# Reshaping a minibinder for a DUF3795 protein

The starting design is a helical, 80-residue minibinder set against a DUF3795 domain-containing protein from the Terrabacteria group. All structures and outcomes here are computed rather than measured, and real binding may differ.

Target sequence: MKRELGIARCGLACCLCTADCQGCRSDGCAGAAWCENRRCSEEKGFGGCYECSVSCEKGLLKKMKPQAFKAFVARYGAEELMDCLERNEKDGIVYHRDGITGDYDGFDDMETLIRFIREGKKP

Starting binder: GNLMSYKEILDELERLIKAGEHSKDEIKAKVSEYHHQLSLNGMIQLANDGVKLAKKHAGDKADEVAKNVIEAVWDVLINN

The predicted pose of the binder on its target:
């Protein structure tokens, strides 16, 4: 886990992403100028979308994974999210495979995904 | 079906950029053919890798082509 890359403004885990980029928090993020989620949070003076109280479906927040991760951070904080993701990775839970789905993909219920992040798989 | 791996999709994008077929619409058409085979993170990865391909191959047009890649990939990602 590259913890220094942190959690993206939309909630996605730059710290576990396999994309070779500097993350959402950097000036070198390739999507920075185009990402509605980054632009909106910066304009409102937020550290990320998880600080916004509006029910939001802009950009990446149309998708379940960022939506659930955002909600997780709003409830428990970014450090707790990274701690859960790190534990889960050590237990063999995969965040992202090269171009294809990982183990946090394919959920159609946000609360089920949030619970999965917190609980993971027992050894 | 004609399924493509992530590497094969990225190789097709590289071919377009090398051939000078790198307008937003040309890239968007290619990405639209295969986006359903990629996860959300895979599409974001494709945008980042495509920017590197633009910088590697497009010479003086690298910034323009990189912008076209990001816009095309993001449009497909957000609207599907």
């Amino acid at each position: 886990m590259k913890r220094e890359l942190g959690i993206a403004r939309c909630g996605l885990a730059c710290c576990l992403c396999t994309a070779d980029c500097q993350g959402c928090r950097s000036d070198g993020c390739a999507g920075a100028a185009w990402c509605e989620n980054r632009r909106c949070s910066e304009e409102k003076g937020f550290g990320g979308c998880y600080e916004c109280s509006v029910s939001c479906e802009k950009g990446l927040l149309k998708k379940m994974k960022p939506q659930a991760f955002k909600a997780f951070v709003a409830r428990y904080g970014a450090e707790e999210l990274m701690d859960c993701l790190e534990r889960n990775e050590k237990d063999g839970i995969v965040y992202h495979r090269d171009g294809i789905t990982g183990d946090y993909d394919g959920f159609d219920d946000m609360e089920t995904l949030i619970r999965f992040i917190r609980e993971g798989k027992k050894p | 079906g004609n399924l493509m791996s992530y590497k094969e999709i990225l190789d097709e994008l590289e071919r377009l950029i090398k051939a000078g077929e790198h307008s937003k619409d040309e890239i968007k058409a290619k990405v639209s053919e295969y986006h359903h085979q990629l996860s959300l993170n895979g599409m974001i990865q494709l945008a980042n890798d495509g920017v590197k391909l633009a910088k590697k191959h497009a010479g003086d047009k690298a910034d323009e082509v990189a912008k076209n890649v990001i816009e095309a990939v993001w449009d497909v990602l957000i609207n599907n």

The binder sits mainly on its third and fourth helices. Helix 3 reaches target L12, K65 and D20, while helix 4 covers target W34 and L60. Just before helix 3, binder S39 hydrogen-bonds to the target loop around G99.

## Step 1: Q37R+L40F

Binder Q37 grazes target G99 and I100, while binder L40 nestles against target L12, K63 and P66. For Q37R+L40F, the predicted outcome is a large loss of affinity.

No reliable pose emerges. Phenylalanine may crowd the leucine's site, but the two replacements cannot be judged separately.

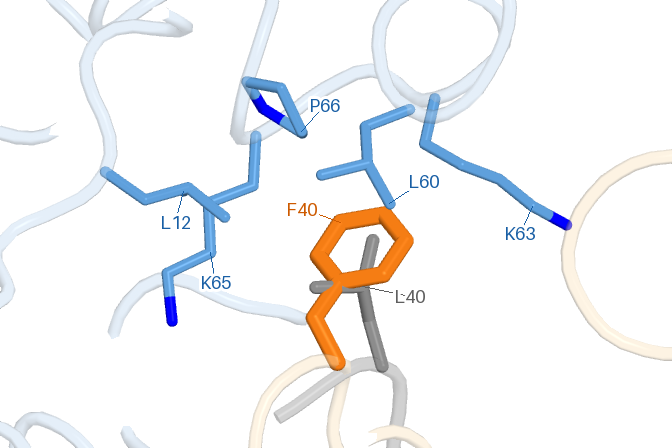
L40F, with the old side chain gray, the new one orange, and target L12, L60, K63, K65 and P66 blue. Dashes in these pictures mark polar contacts in a single prediction; the text counts only contacts that most of the models share.

## Step 2: L38F+K52E

Binder L38 rests on target G99, and binder K52 forms a salt bridge and a hydrogen bond with target D20. The prediction for L38F+K52E is that binding is sharply down.

The binder's placement becomes uncertain. Glutamate facing an aspartate could be repelled, though the larger ring may also contribute.

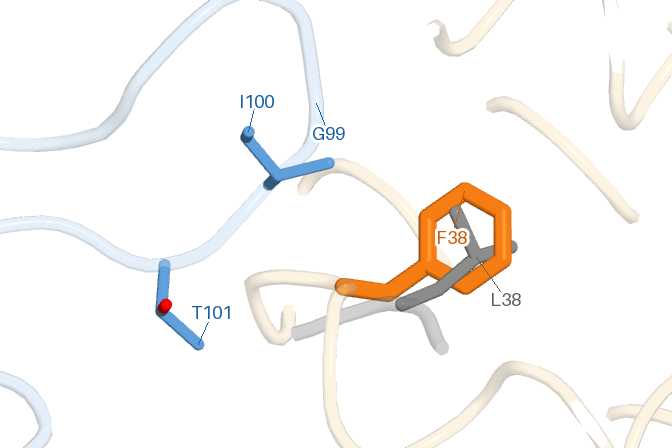
L38F beside target G99, I100 and T101.

## Step 3: G42H

Binder G42, in helix 3, lightly brushes target G99. Following G42H, predicted affinity decreases relative to the reference, which is still the starting design.

The new contacts cannot be read with confidence. Glycine probably permits a close approach that histidine obstructs.

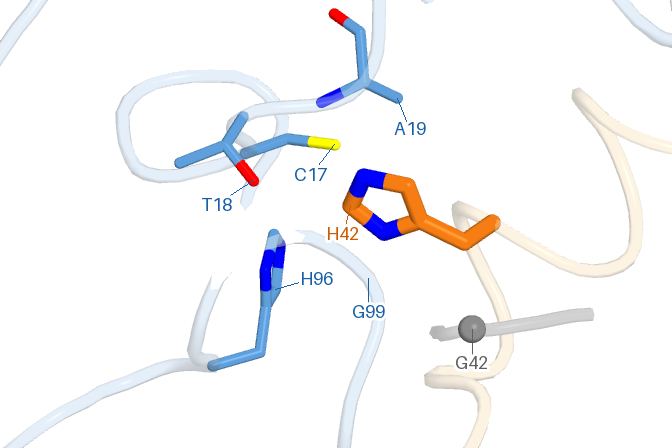
G42H among target T18, A19, H96 and G99.

## Step 4: I70M+E71M

Binder I70 and E71, in helix 4, both lean on target W34. When modeled, I70M+E71M appears to leave binding about the same, so the reference stays.

M70 reaches target A30, G31 and W34, while M71 hardly meets that tryptophan. A gain and a loss may cancel.

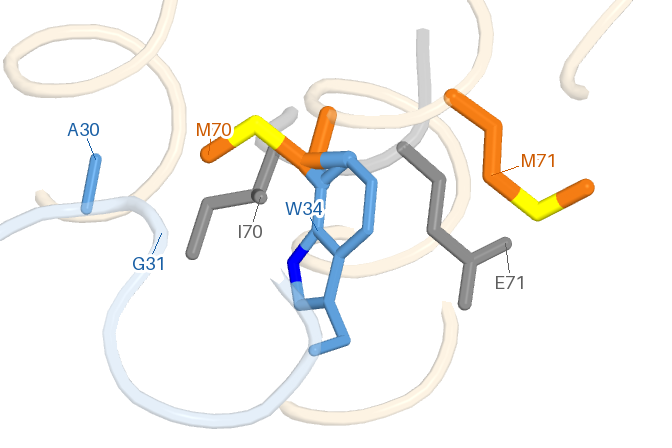
I70M+E71M near target A30, G31 and W34.

## Step 5: S39V+I44K

Binder S39 hydrogen-bonds to target G99 and I100, and binder I44 lies against target L60. For S39V+I44K, a large loss of affinity is predicted.

No dependable arrangement is found. Valine lacks serine's hydroxyl, and lysine brings charge to a hydrophobic contact, so either could be costly.

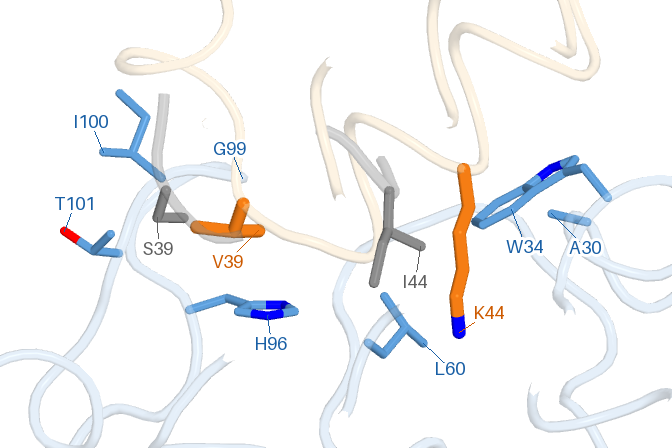
S39V+I44K with target W34, L60, G99 and I100.

## Step 6: S39V+L40I

Binder S39 holds the target's G99 loop, and neighboring L40 touches target L12, K63 and P66. The computed call for S39V+L40I is that binding is down.

The pose is again unresolved. Both new side chains branch close to the backbone, which may fit poorly where helix 3 begins.

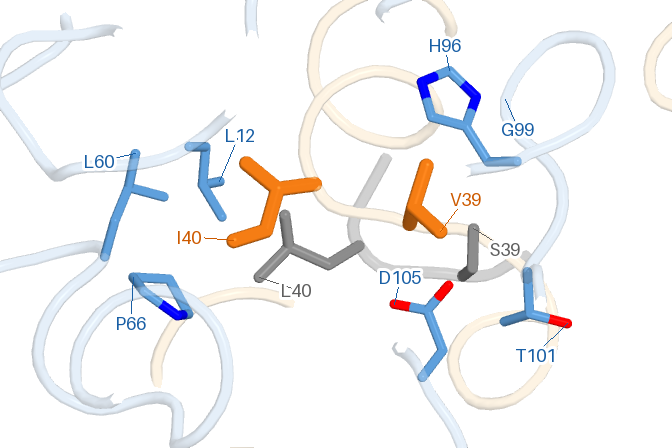
S39V+L40I with target L12, P66, G99 and T101.

## Step 7: E71A

Binder E71 lies against target W34. Following E71A, modeled affinity decreases.

Alanine makes no lasting contact, and binder W74 trades target C35 for G59. Since methionine was tolerated in step 4, albeit alongside I70M, side-chain length may matter more here than charge.

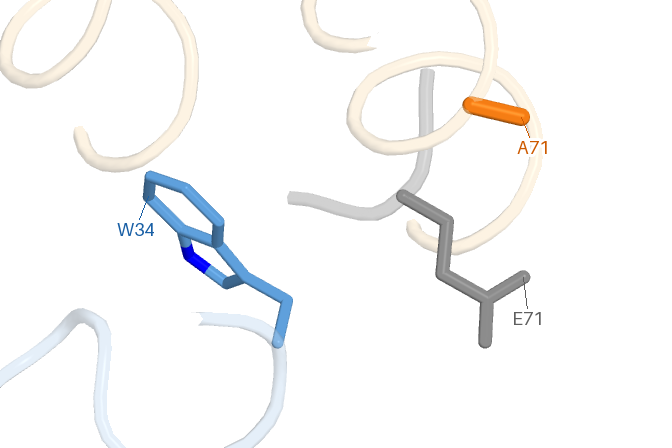
E71A beside target W34.

## Step 8: N41D+K67Y

Binder N41 hydrogen-bonds to target K65 and touches H96, while binder K67 has no steady partner. In the model, N41D+K67Y appears to enhance binding, and this design becomes the reference.

D41 forms a salt bridge with target K65, hydrogen-bonds to Y95 and touches L12, although it lies near the target's acidic D105. Y67, in helix 4, meets target W34. Charge pairing and aromatic packing are both plausible causes, and neither is tested alone.

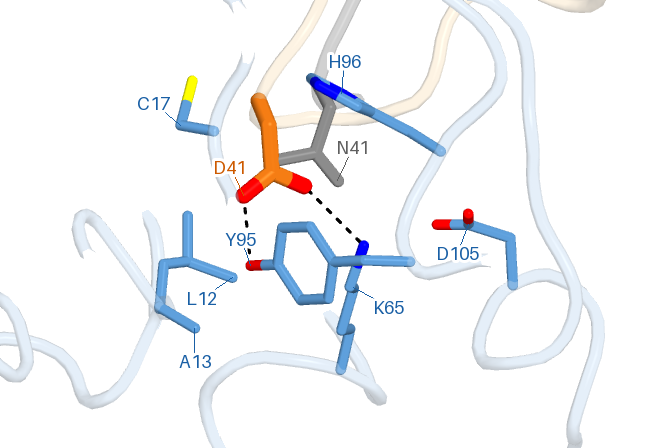
N41D among target L12, K65, Y95, H96 and D105.

## Step 9: A47I+V51A

In helix 3, binder A47 has no stable contact, while V51, a turn later, touches target A30. For A47I+V51A, the predicted outcome is a gain of affinity, and both replacements join the reference.

I47 takes over the contact with target A30 as A51 recedes, and binder W74 picks up target L60. Moving hydrophobic bulk back one turn may seat the helix better.

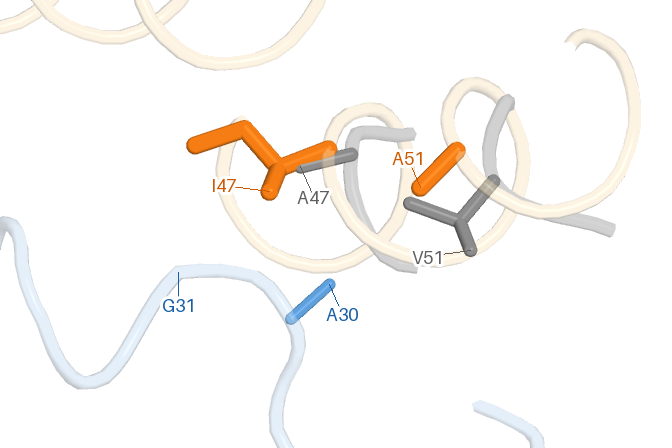
A47I+V51A beside target A30 and G31.

## Step 10: Y6N+Q37T

Binder Y6, in helix 1, rests on target D98, and binder Q37 shares a backbone hydrogen bond with target T101. The call for Y6N+Q37T is that predicted binding is far down.

T37 keeps that bond, and N6 even adds one to target D98. These contacts do not explain the drop, though elsewhere binder D41 loses target L12 and binder I47 loses target A30.

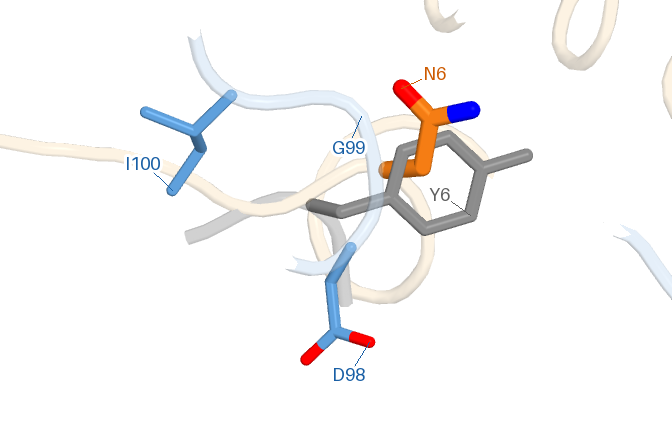
Y6N near target D98, G99 and I100.

## Step 11: L40E

Binder L40 sits among target L12, L60, K63 and P66. Following L40E, predicted affinity increases, and the replacement is carried forward.

E40 keeps all those contacts except L12, and binder Q45 gains contacts with target T18 and A19. Glutamate's carbon stem can still pack, and its charge may suit the nearby target lysines. That is uncertain, since no salt bridge appears and target D105 is close.

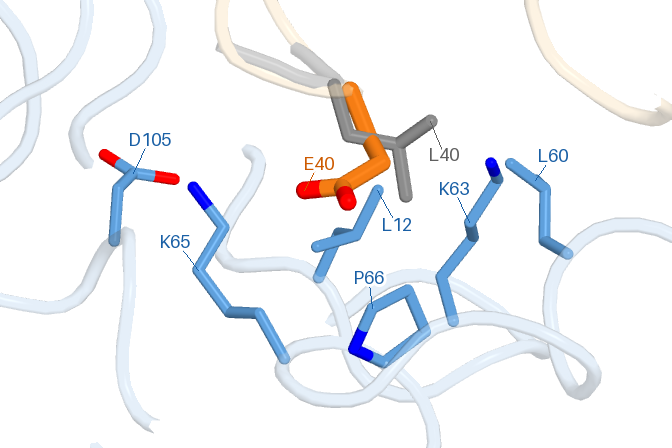
L40E among target L60, K63, K65, P66 and D105.

## Step 12: E40W

Binder E40 now lies against target L60, K63 and P66. As modeled, E40W appears to impair binding.

Tryptophan retains only target K63, and binder I78 loses target L60. The double ring is probably too bulky for a site that accepts leucine or glutamate.

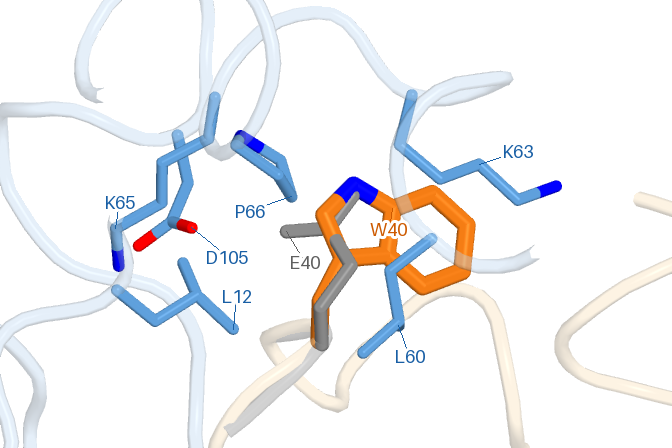
E40W among target L12, L60, K63 and P66.

## Step 13: S39E+K52S

Binder S39 hydrogen-bonds twice to target G99, and binder K52 pairs with target D20. For S39E+K52S, the expected outcome is a large loss of affinity.

Both hydrogen bonds and the salt bridge disappear, and E39 lies against target T101 and acidic D105. Loosening both ends of helix 3 likely accounts for the drop.

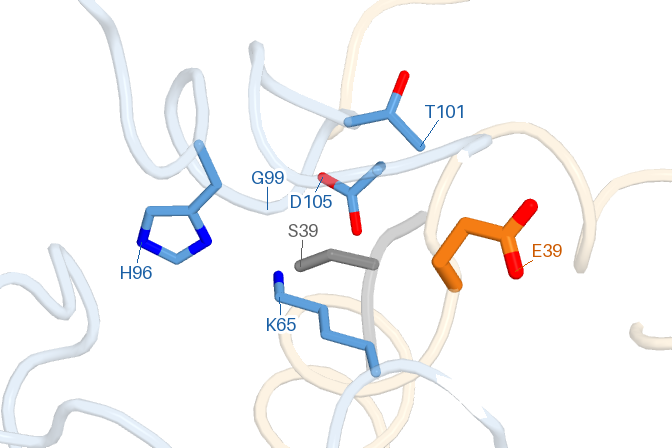
S39E near target G99, T101 and D105.

## Step 14: S39T+K52Y

In the reference, binder S39 and K52 still hold target G99 and D20. The prediction for S39T+K52Y is that binding is down.

Threonine preserves both hydrogen bonds, but tyrosine finds no steady partner. The retained hydroxyl may explain why this loss is milder than in step 13.

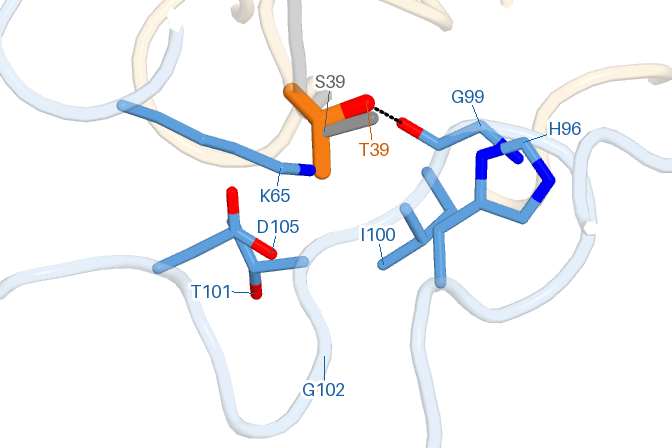
S39T near target G99, I100, T101 and D105.

## Step 15: I47Y+E71L

Binder I47 contacts target A30, while binder E71 now only skims target W34. Following I47Y+E71L, computed affinity decreases greatly.

Y47 adds contacts with target G31 and W34, including a hydrogen bond, while L71 makes none that persist. Binder N48 and I70 lose packing against target C29 and A30, respectively. Tyrosine may displace its neighbors, though the loss of glutamate could also matter.

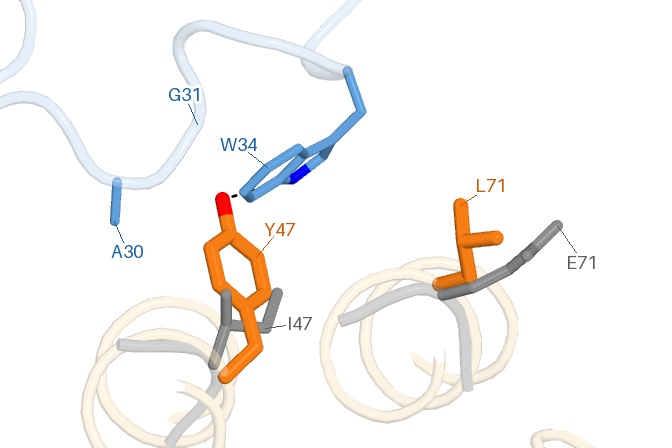
I47Y+E71L beside target A30, G31 and W34.

## Step 16: Q45H+W74Y

Binder Q45 hydrogen-bonds to target T18, A19 and D98. Binder W74 rests on target W34 and C35 and bonds to the former's backbone. When modeled, Q45H+W74Y appears to weaken binding.

H45 touches target C17 and A19 without hydrogen bonds, while Y74 keeps touching target W34 and bonds to E36 instead. That new bond probably cannot make up for those lost.

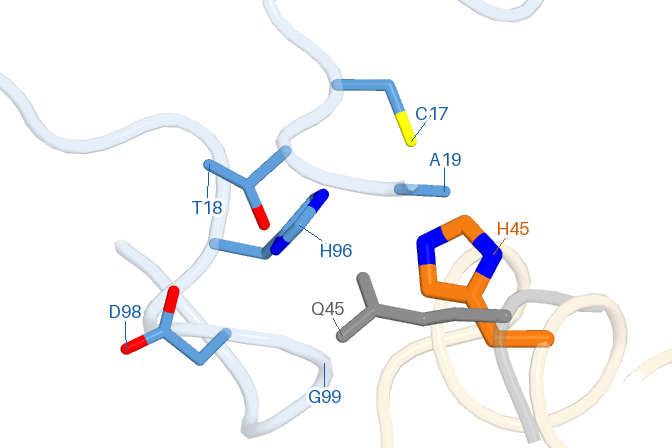
Q45H among target C17, T18, A19 and D98.

## The final design and what this target wants

The best design comes from step 11 and carries L40E+N41D+A47I+V51A+K67Y. It is predicted to bind far better than the start, with a confidently modeled interface.

Final binder: GNLMSYKEILDELERLIKAGEHSKDEIKAKVSEYHHQLSEDGMIQLINDGAKLAKKHAGDKADEVAYNVIEAVWDVLINN

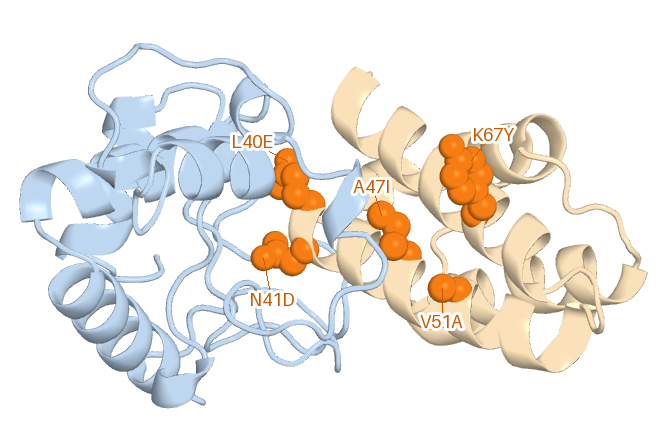
The final complex, with the target pale blue, the binder pale orange and the replaced side chains as orange spheres.

The predictions favor an acidic start to helix 3, with binder E40 against target L60, K63 and P66, and binder D41 paired with target K65. They also favor keeping three polar anchors on the binder: a small hydroxyl at 39 for target G99, glutamine at 45 for target T18 and A19, and lysine at 52 for target D20.

Hydrophobic and aromatic side chains supply much of the rest. Binder I44, L77 and I78 cover target L60, binder I47 meets target A30 with a small residue at 51, and binder Y67, I70 and W74 surround target W34.

Single replacements argue against histidine at binder position 42, tryptophan at 40 and alanine at 71. Paired ones suggest, less directly, avoiding charge at 44, an acid at 39 or 52, a large ring at 47, and changes to Y6 and Q37.